# Side-chain replacements in a minibinder against a Caenorhabditis remanei F-box associated domain-containing protein

Target sequence: MDKNFEGVIPKNLNDLHIHYSQWIGFEKLLEIGCKHVVLRNDRITNEEWNLFLKKWIAMETNQNLEYLELDKRKLDIFRDRVLHDISHEIVDEGVKRVLKIRFNETEEISGGIDIKRIDGKTATFFVYRKSRMQFHAMSIH

Starting minibinder, 71 residues: MTITREGNYVVLEVRDEDGNELLRMVYRINPDDPTTSLEIYIPRPDELDPEDKELVELGFEAFQQFLEELQ

Predicted structure:
């Protein structure tokens, strides 16, 4: 299922979890109005993630987003490929914060990478482990 | 295609002629709580021929209609 999939994702959702999300294109990603979004096995390119974040920073799209799970594993590669022209802060590993994670839970996270939306909200990119699995996520606080 | 309800969950399934699963949507209903969630599972999205893709799209349409009737 390549593109132009006609299925419409309901707009009034708090949580959306898509297991094989290759069919979610960039335009459909921008239309997701959910607070908590998990996309597994996506095909969103680094350039598309870069544009997604720029639109979020400008409050153009995805304004209700609170948690997004990404299928990328290394923060340093993400920083180089996606955040290269986006102002960001690398948070010291000694700094601990309680951030939202999957399943409407919270976890104490050390460090991370912060970006700011124009209204002052912070998105923190981090990696955490739970139940012997590793997750790459963005939590907005 | 089937739509079943078990407690607070509605499950929509779409299968091909051979019984292979093409789409599963799991929606949580909560009439007293505005919190809603949806899980979407399309096991082989790259292997859908046009007929199966149409069945999946019809599943999404049926699910939307069902949700509108709940309001």
């Amino acid at each position: 299922m390549d593109k132009n999939f006609e299925g419409v994702i309901p707009k009034n959702l708090n949580d959306l979890h898509i297991h094989y999300s290759q069919w979610i294109g960039f335009e459909k990603l921008l239309e997701i109005g959910c607070k908590h979004v998990v996309l597994r096995n996506d095909r969103i390119t680094n350039e598309e993630w870069n544009l997604f974040l720029k639109k979020w920073i400008a409050m153009e799209t995805n304004q209700n987003l609170e948690y997004l799970e990404l299928d990328k594993r290394k923060l340093d590669i993400f920083r180089d490929r996606v955040l290269h022209d986006i102002s960001h802060e690398i948070v010291d590993e000694g700094v601990k914060r309680v951030l939202k994670i999957r399943f409407n839970e919270t976890e104490e996270i050390s460090g991370g990478i912060d970006i700011k939306r124009i209204d002052g909200k912070t998105a923190t990119f981090f990696v955490y482990r739970k139940s012997r699995m590793q997750f790459h996520a963005m939590s907005i606080h | 295609m089937t739509i079943t309800r078990e407690g607070n969950y509605v499950v929509l399934e779409v299968r091909d002629e051979d019984g292979n699963e093409l789409l599963r949507m799991v929606y949580r209903i909560n009439p007293d709580d505005p919190t809603t969630s949806l899980e979407i599972y399309i096991p082989r999205p790259d292997e859908l021929d046009p007929e199966d893709k149409e069945l999946v799209e019809l599943g999404f349409e049926a699910f939307q209609q069902f949700l509108e009737e709940l309001q």

The site centred on the target's strand from D15 to I18, which paired with binder strand 4 through backbone hydrogen bonds from T36, L38 and I40. The binder loop after that strand reached target M1, Y20, Q22, W23 and R43, while binder helix 1 lay against target M1, F5, E6, G7, P10 and W23.

All structures and binding changes described here were predicted by computation, and none was observed in an experiment. Each candidate was made from the best design so far, called the parent sequence, and compared with it.

## D46L

The predicted interaction of the D46L candidate was about as strong as that of the parent sequence. Binder loop residue D46 had formed a salt bridge with target R43, whereas leucine rested against target Q22 and R43. The new packing may have made up for the lost charge pair. The replacement was not kept.

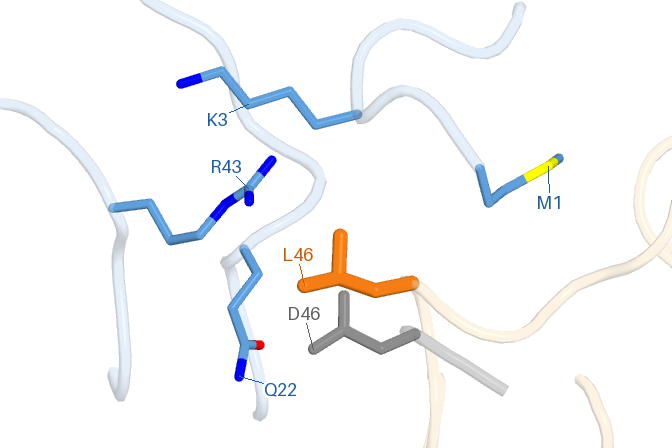
D46L is shown with target M1, K3, Q22 and R43, with the old side chain in gray, the new one in orange and target residues in blue. Each close-up shows one of several predicted models, with close polar atoms joined by dashes; some don't hold up in repeat predictions, and the text doesn't count them.

## S37N+F60P

Relative to the parent sequence, S37N+F60P was predicted to strongly disfavor complex formation. Binder S37 in strand 4 had touched target D15, and F60 in helix 1 had covered target F5, G7 and W23. The candidate could not be placed reliably on the target and was dropped. Proline lacks the amide hydrogen that a helix needs and may have distorted helix 1, but neither replacement was tried alone.

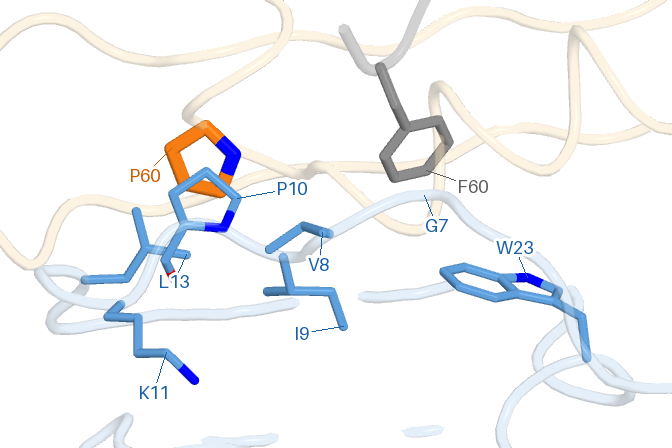
F60P is overlaid on the parent sequence's pose, near target G7, P10 and W23.

## E39V+Y41V

The E39V+Y41V candidate was expected to roughly match the affinity of the parent sequence. In binder strand 4, V39 gave up glutamate's hydrogen bond to target H19 and only grazed H17 and H19, while V41 preserved tyrosine's contacts with target H19 and Y20. Valine suits strands, which may have offset the loss. The parent sequence stayed.

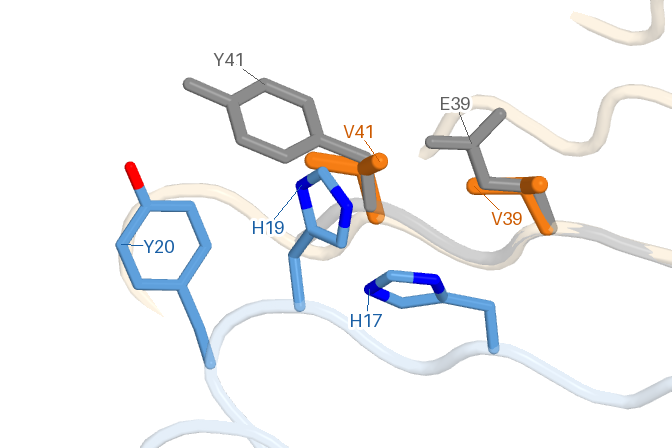
E39V+Y41V is shown beside target H17, H19 and Y20.

## P45L

The prediction was that P45L weakened binding. Binder loop residue P45 had contacted target M1, Y20 and Q22 and shared a backbone hydrogen bond with M1. Leucine reached target F5 and W23 but let go of M1, suggesting that the loop shape set by proline mattered more than added hydrophobic contact. It was not kept.

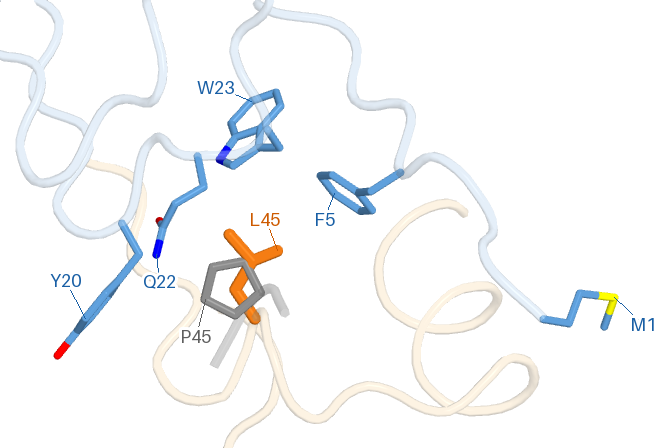
P45L is shown among target M1, F5, Y20, Q22 and W23.

## D46Y

In predicted binding, D46Y came out far behind the parent sequence. The binder loop exchanged its salt bridge to target R43 for packing against Q22 and R43 and a hydrogen bond to the Q22 backbone. Leucine had lost the same bridge harmlessly, so the bulky ring may have been the difficulty, though the contacts did not establish this. Aspartate stayed.

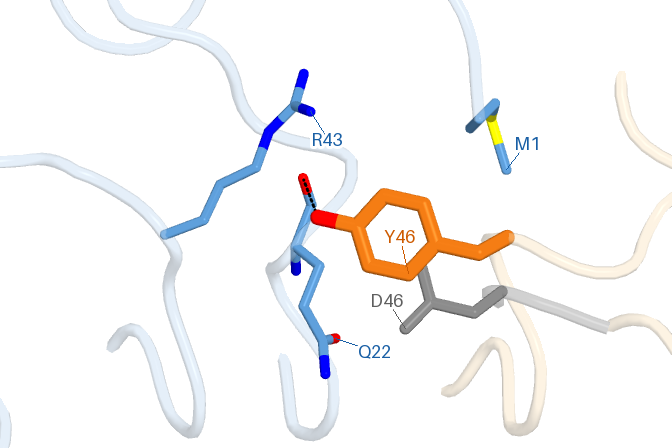
D46Y is shown with target M1, Q22 and R43.

## K53Y

The modelled interaction of the K53Y candidate held about the strength of the parent sequence. In binder helix 1, tyrosine lay against target M1 and F5 as lysine had, although binder E57 lost its hydrogen bond to the target E6 backbone. An aromatic ring and lysine's hydrocarbon stem apparently served this nonpolar patch similarly. The replacement was not carried forward.

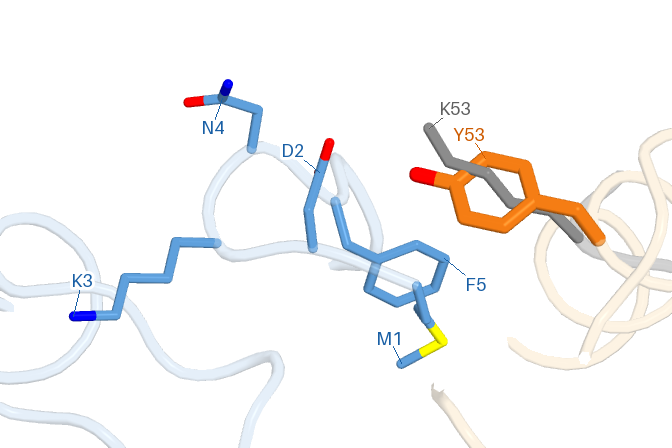
K53Y is shown alongside target residues M1 to F5.

## L38F+E39N

Compared with the parent sequence, L38F+E39N was computed to make complex formation much less favorable. In binder strand 4, F38 retained leucine's backbone pairing and its contacts with target P10, L13 and L16. N39 lost the hydrogen bond to target H19, and binder T36 lost its bond to the target N12 backbone. The H19 bond had been dispensable in E39V+Y41V, so crowding by phenylalanine was a plausible but unisolated cause. Both replacements were dropped.

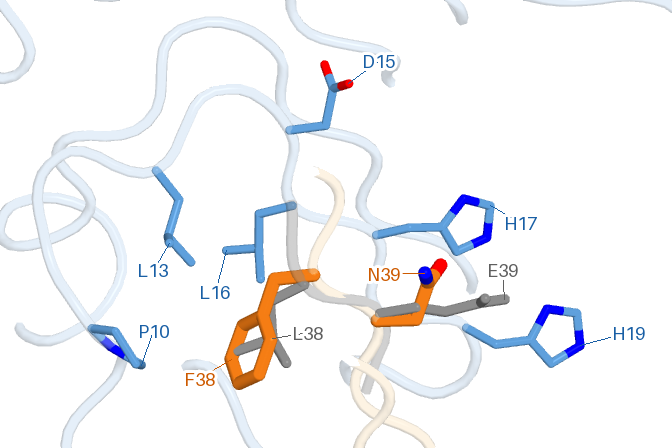
L38F+E39N is shown with target P10, L13, L16, H17 and H19.

## V10T

The V10T candidate was predicted to gain affinity for the target. Binder position 10, in strand 2, made no lasting target contact as either valine or the similarly shaped but polar threonine. Elsewhere, binder F63 came to rest against target P10. Any effect was presumably indirect, and the contacts did not fully explain it. This candidate became the parent sequence.

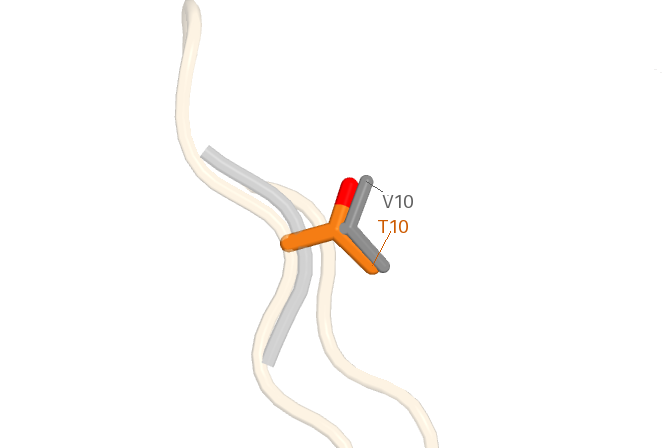
V10T is shown with no target residue near enough to draw.

## T36L

T36L was expected to weaken binding. Leucine in binder strand 4 picked up a contact with target L13, but the backbone pairing with D15 was lost and the bonding to N14 was reduced. Threonine branches close to the backbone and may have held this end of the strand in a better shape for pairing. T36 was retained.

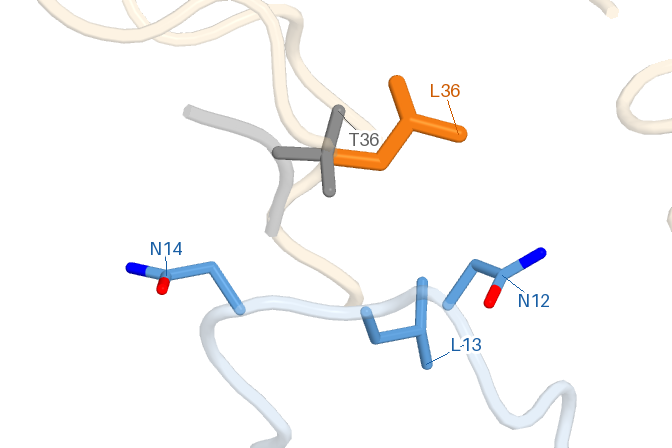
T36L is shown beside target N12, L13 and N14.

## I42R+L67M

The calculations put I42R+L67M far behind the parent sequence. In the binder loop, R42 stayed against target W23 but lost isoleucine's contact with M1, while M67 in helix 1 still touched target P10. Binder T36 also lost a backbone hydrogen bond to target N14. A charge in nonpolar surroundings may have been costly, although the two effects were not separated. Neither replacement was kept.

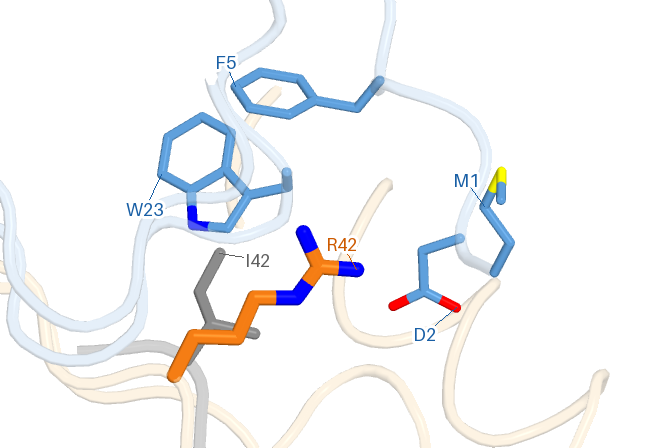
I42R is shown with target M1, D2, F5 and W23.

## E39H+I40R

The predicted interaction of the E39H+I40R candidate was far weaker than that of the parent sequence. In binder strand 4, E39 had bonded to target H19, and I40 had nestled among target L16, I18 and W23 while its backbone paired with H17 and H19. No dependable binding arrangement emerged, possibly because arginine put a charge into that hydrophobic cluster. The pair was discarded.

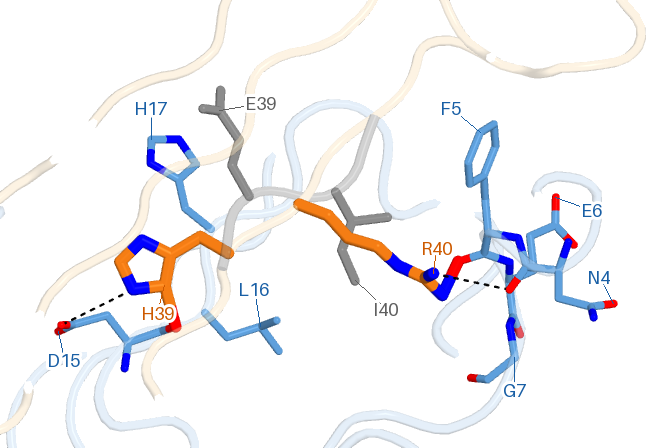
E39H+I40R is shown with target N4 to G7 and D15 to H17.

## T36F+I40M

Relative to the parent sequence, T36F+I40M sharply disfavored complex formation in the model. In binder strand 4, F36 touched target N12 and L13 but lost its pairing with D15. M40 maintained its backbone bonds and its contacts with target I18 and W23, but no longer reached L16. Both replacements removed a β-branched residue, so either could have loosened the strand. Neither was adopted.

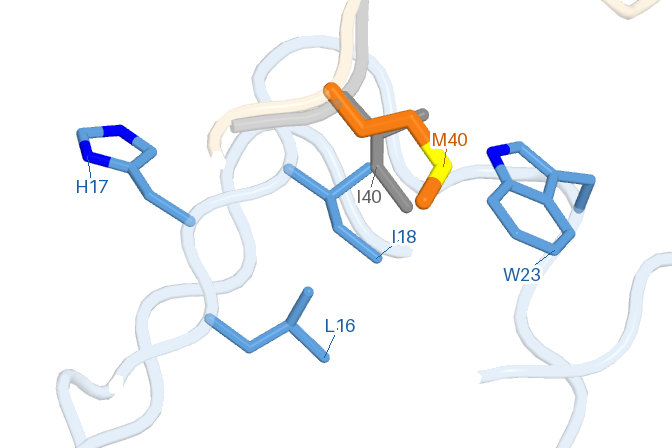
I40M is shown against target L16, H17, I18 and W23.

## I40R

The I40R candidate was predicted to lose a great deal of affinity. As with E39H+I40R, its position on the target was uncertain, so arginine at this strand 4 position was disruptive without help from E39H. The likely reason was that target L16, I18 and W23 offered a buried charge no counter-charge. I40 stayed.

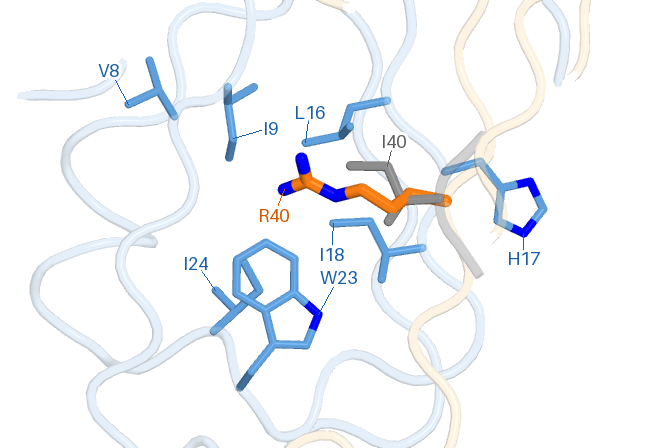
I40R is shown near target V8, I9, L16, I18 and W23.

## F60M+Q64D

The prediction was that F60M+Q64D strengthened binding. In binder helix 1, M60 kept phenylalanine's contacts with target F5, G7 and W23, and D64 settled against target V8 and P10, where glutamine had only brushed P10. Binder T36 gained hydrogen bonds to target N14, while binder F63 left P10. A flexible methionine and a shorter aspartate may have let the helix seat better, but neither could be credited alone. Both joined V10T in the parent sequence.

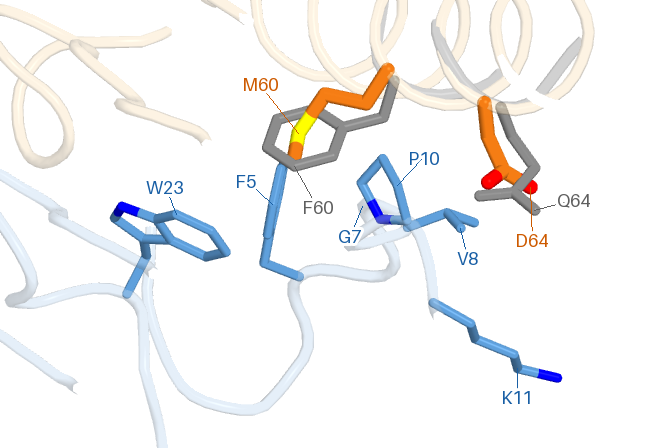
F60M+Q64D is shown with target F5, G7, V8, P10 and W23.

## T35A+T36L

In computed binding, T35A+T36L fell behind the parent sequence. In binder strand 4, A35 still touched target N14. L36 reached target L13 and this time kept the backbone pairing, but lacked the hydroxyl that had bonded to target N12 and N14. Binder S37 also lost contact with target D15. As with T36L alone, threonine appeared to suit this spot better, and the pair was dropped.

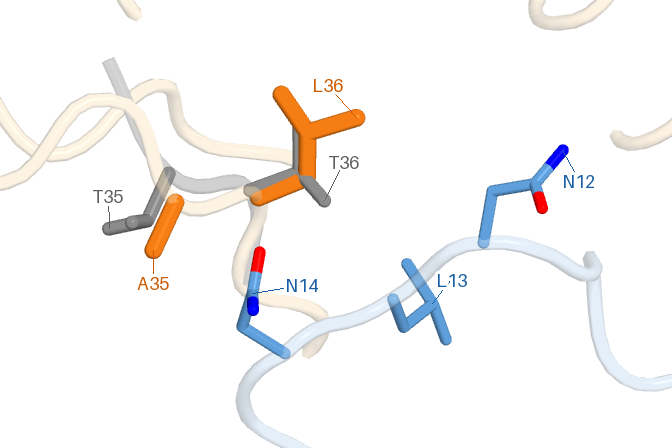
T35A+T36L is shown beside target N12, L13 and N14.

## R44P

The modelled interaction of the R44P candidate lost strength against the parent sequence. Binder loop residue R44 had made no persistent target contact. Proline touched target Y20, but neighbouring binder P45 lost Y20 and its backbone bond to target M1 while gaining W23, and binder I40 lost target L16. Consecutive prolines probably reshaped the loop. R44 was retained.

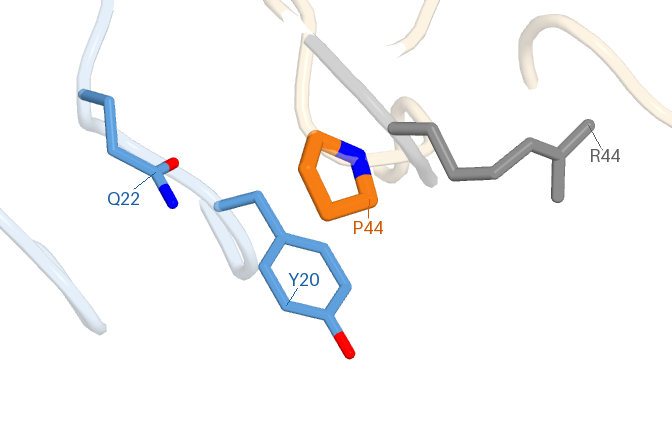
R44P is shown with target Y20 and Q22.

## P50D

Relative to the parent sequence, P50D was predicted to leave complex formation about unchanged. Neither residue at this position in binder helix 1 engaged the target consistently, which probably explained the tolerance. The replacement was not kept.

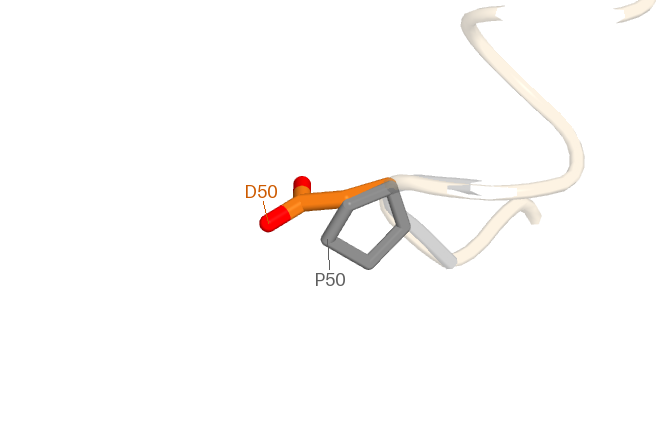
P50D is shown with no target residue within drawing distance.

## V10T+F60M+Q64D

The best design overall carried V10T+F60M+Q64D. Its predicted binding was far better than that of the starting minibinder, and its interface was modelled with confidence.

Final sequence: MTITREGNYTVLEVRDEDGNELLRMVYRINPDDPTTSLEIYIPRPDELDPEDKELVELGMEAFDQFLEELQ

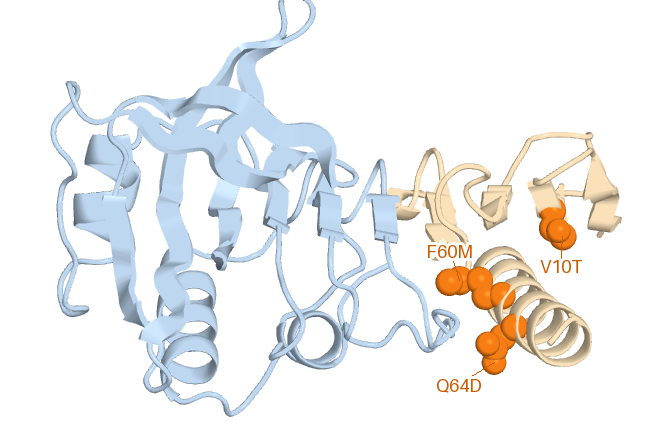
The whole final complex is shown with the target in pale blue, the binder in pale orange and the side chains of V10T+F60M+Q64D as orange spheres.

## What the target wanted from a binder

The predictions favored a binder strand paired along target N14 to H19, with threonine at 36 beside target N12 and N14, leucine at 38 against P10, L13 and L16, and isoleucine at 40 against L16, I18 and W23. In the binder loop, they favored keeping nonpolar I42 against target M1 and W23, and P45 with its backbone bond to M1. On helix 1, they preferred methionine at 60 over target F5, G7 and W23 in combination with aspartate at 64 near V8 and P10. Threonine at binder position 10 helped without a steady contact of its own.

D46L, K53Y, P50D and E39V+Y41V were tolerated without a predicted gain. The predictions argued most directly against arginine at binder position 40, tyrosine at 46, leucine at 36 or 45, and proline at 44. Phenylalanine at 36 or 38, methionine at 40, arginine at 42 and proline at 60 also looked worth avoiding, although each was tried only alongside another replacement.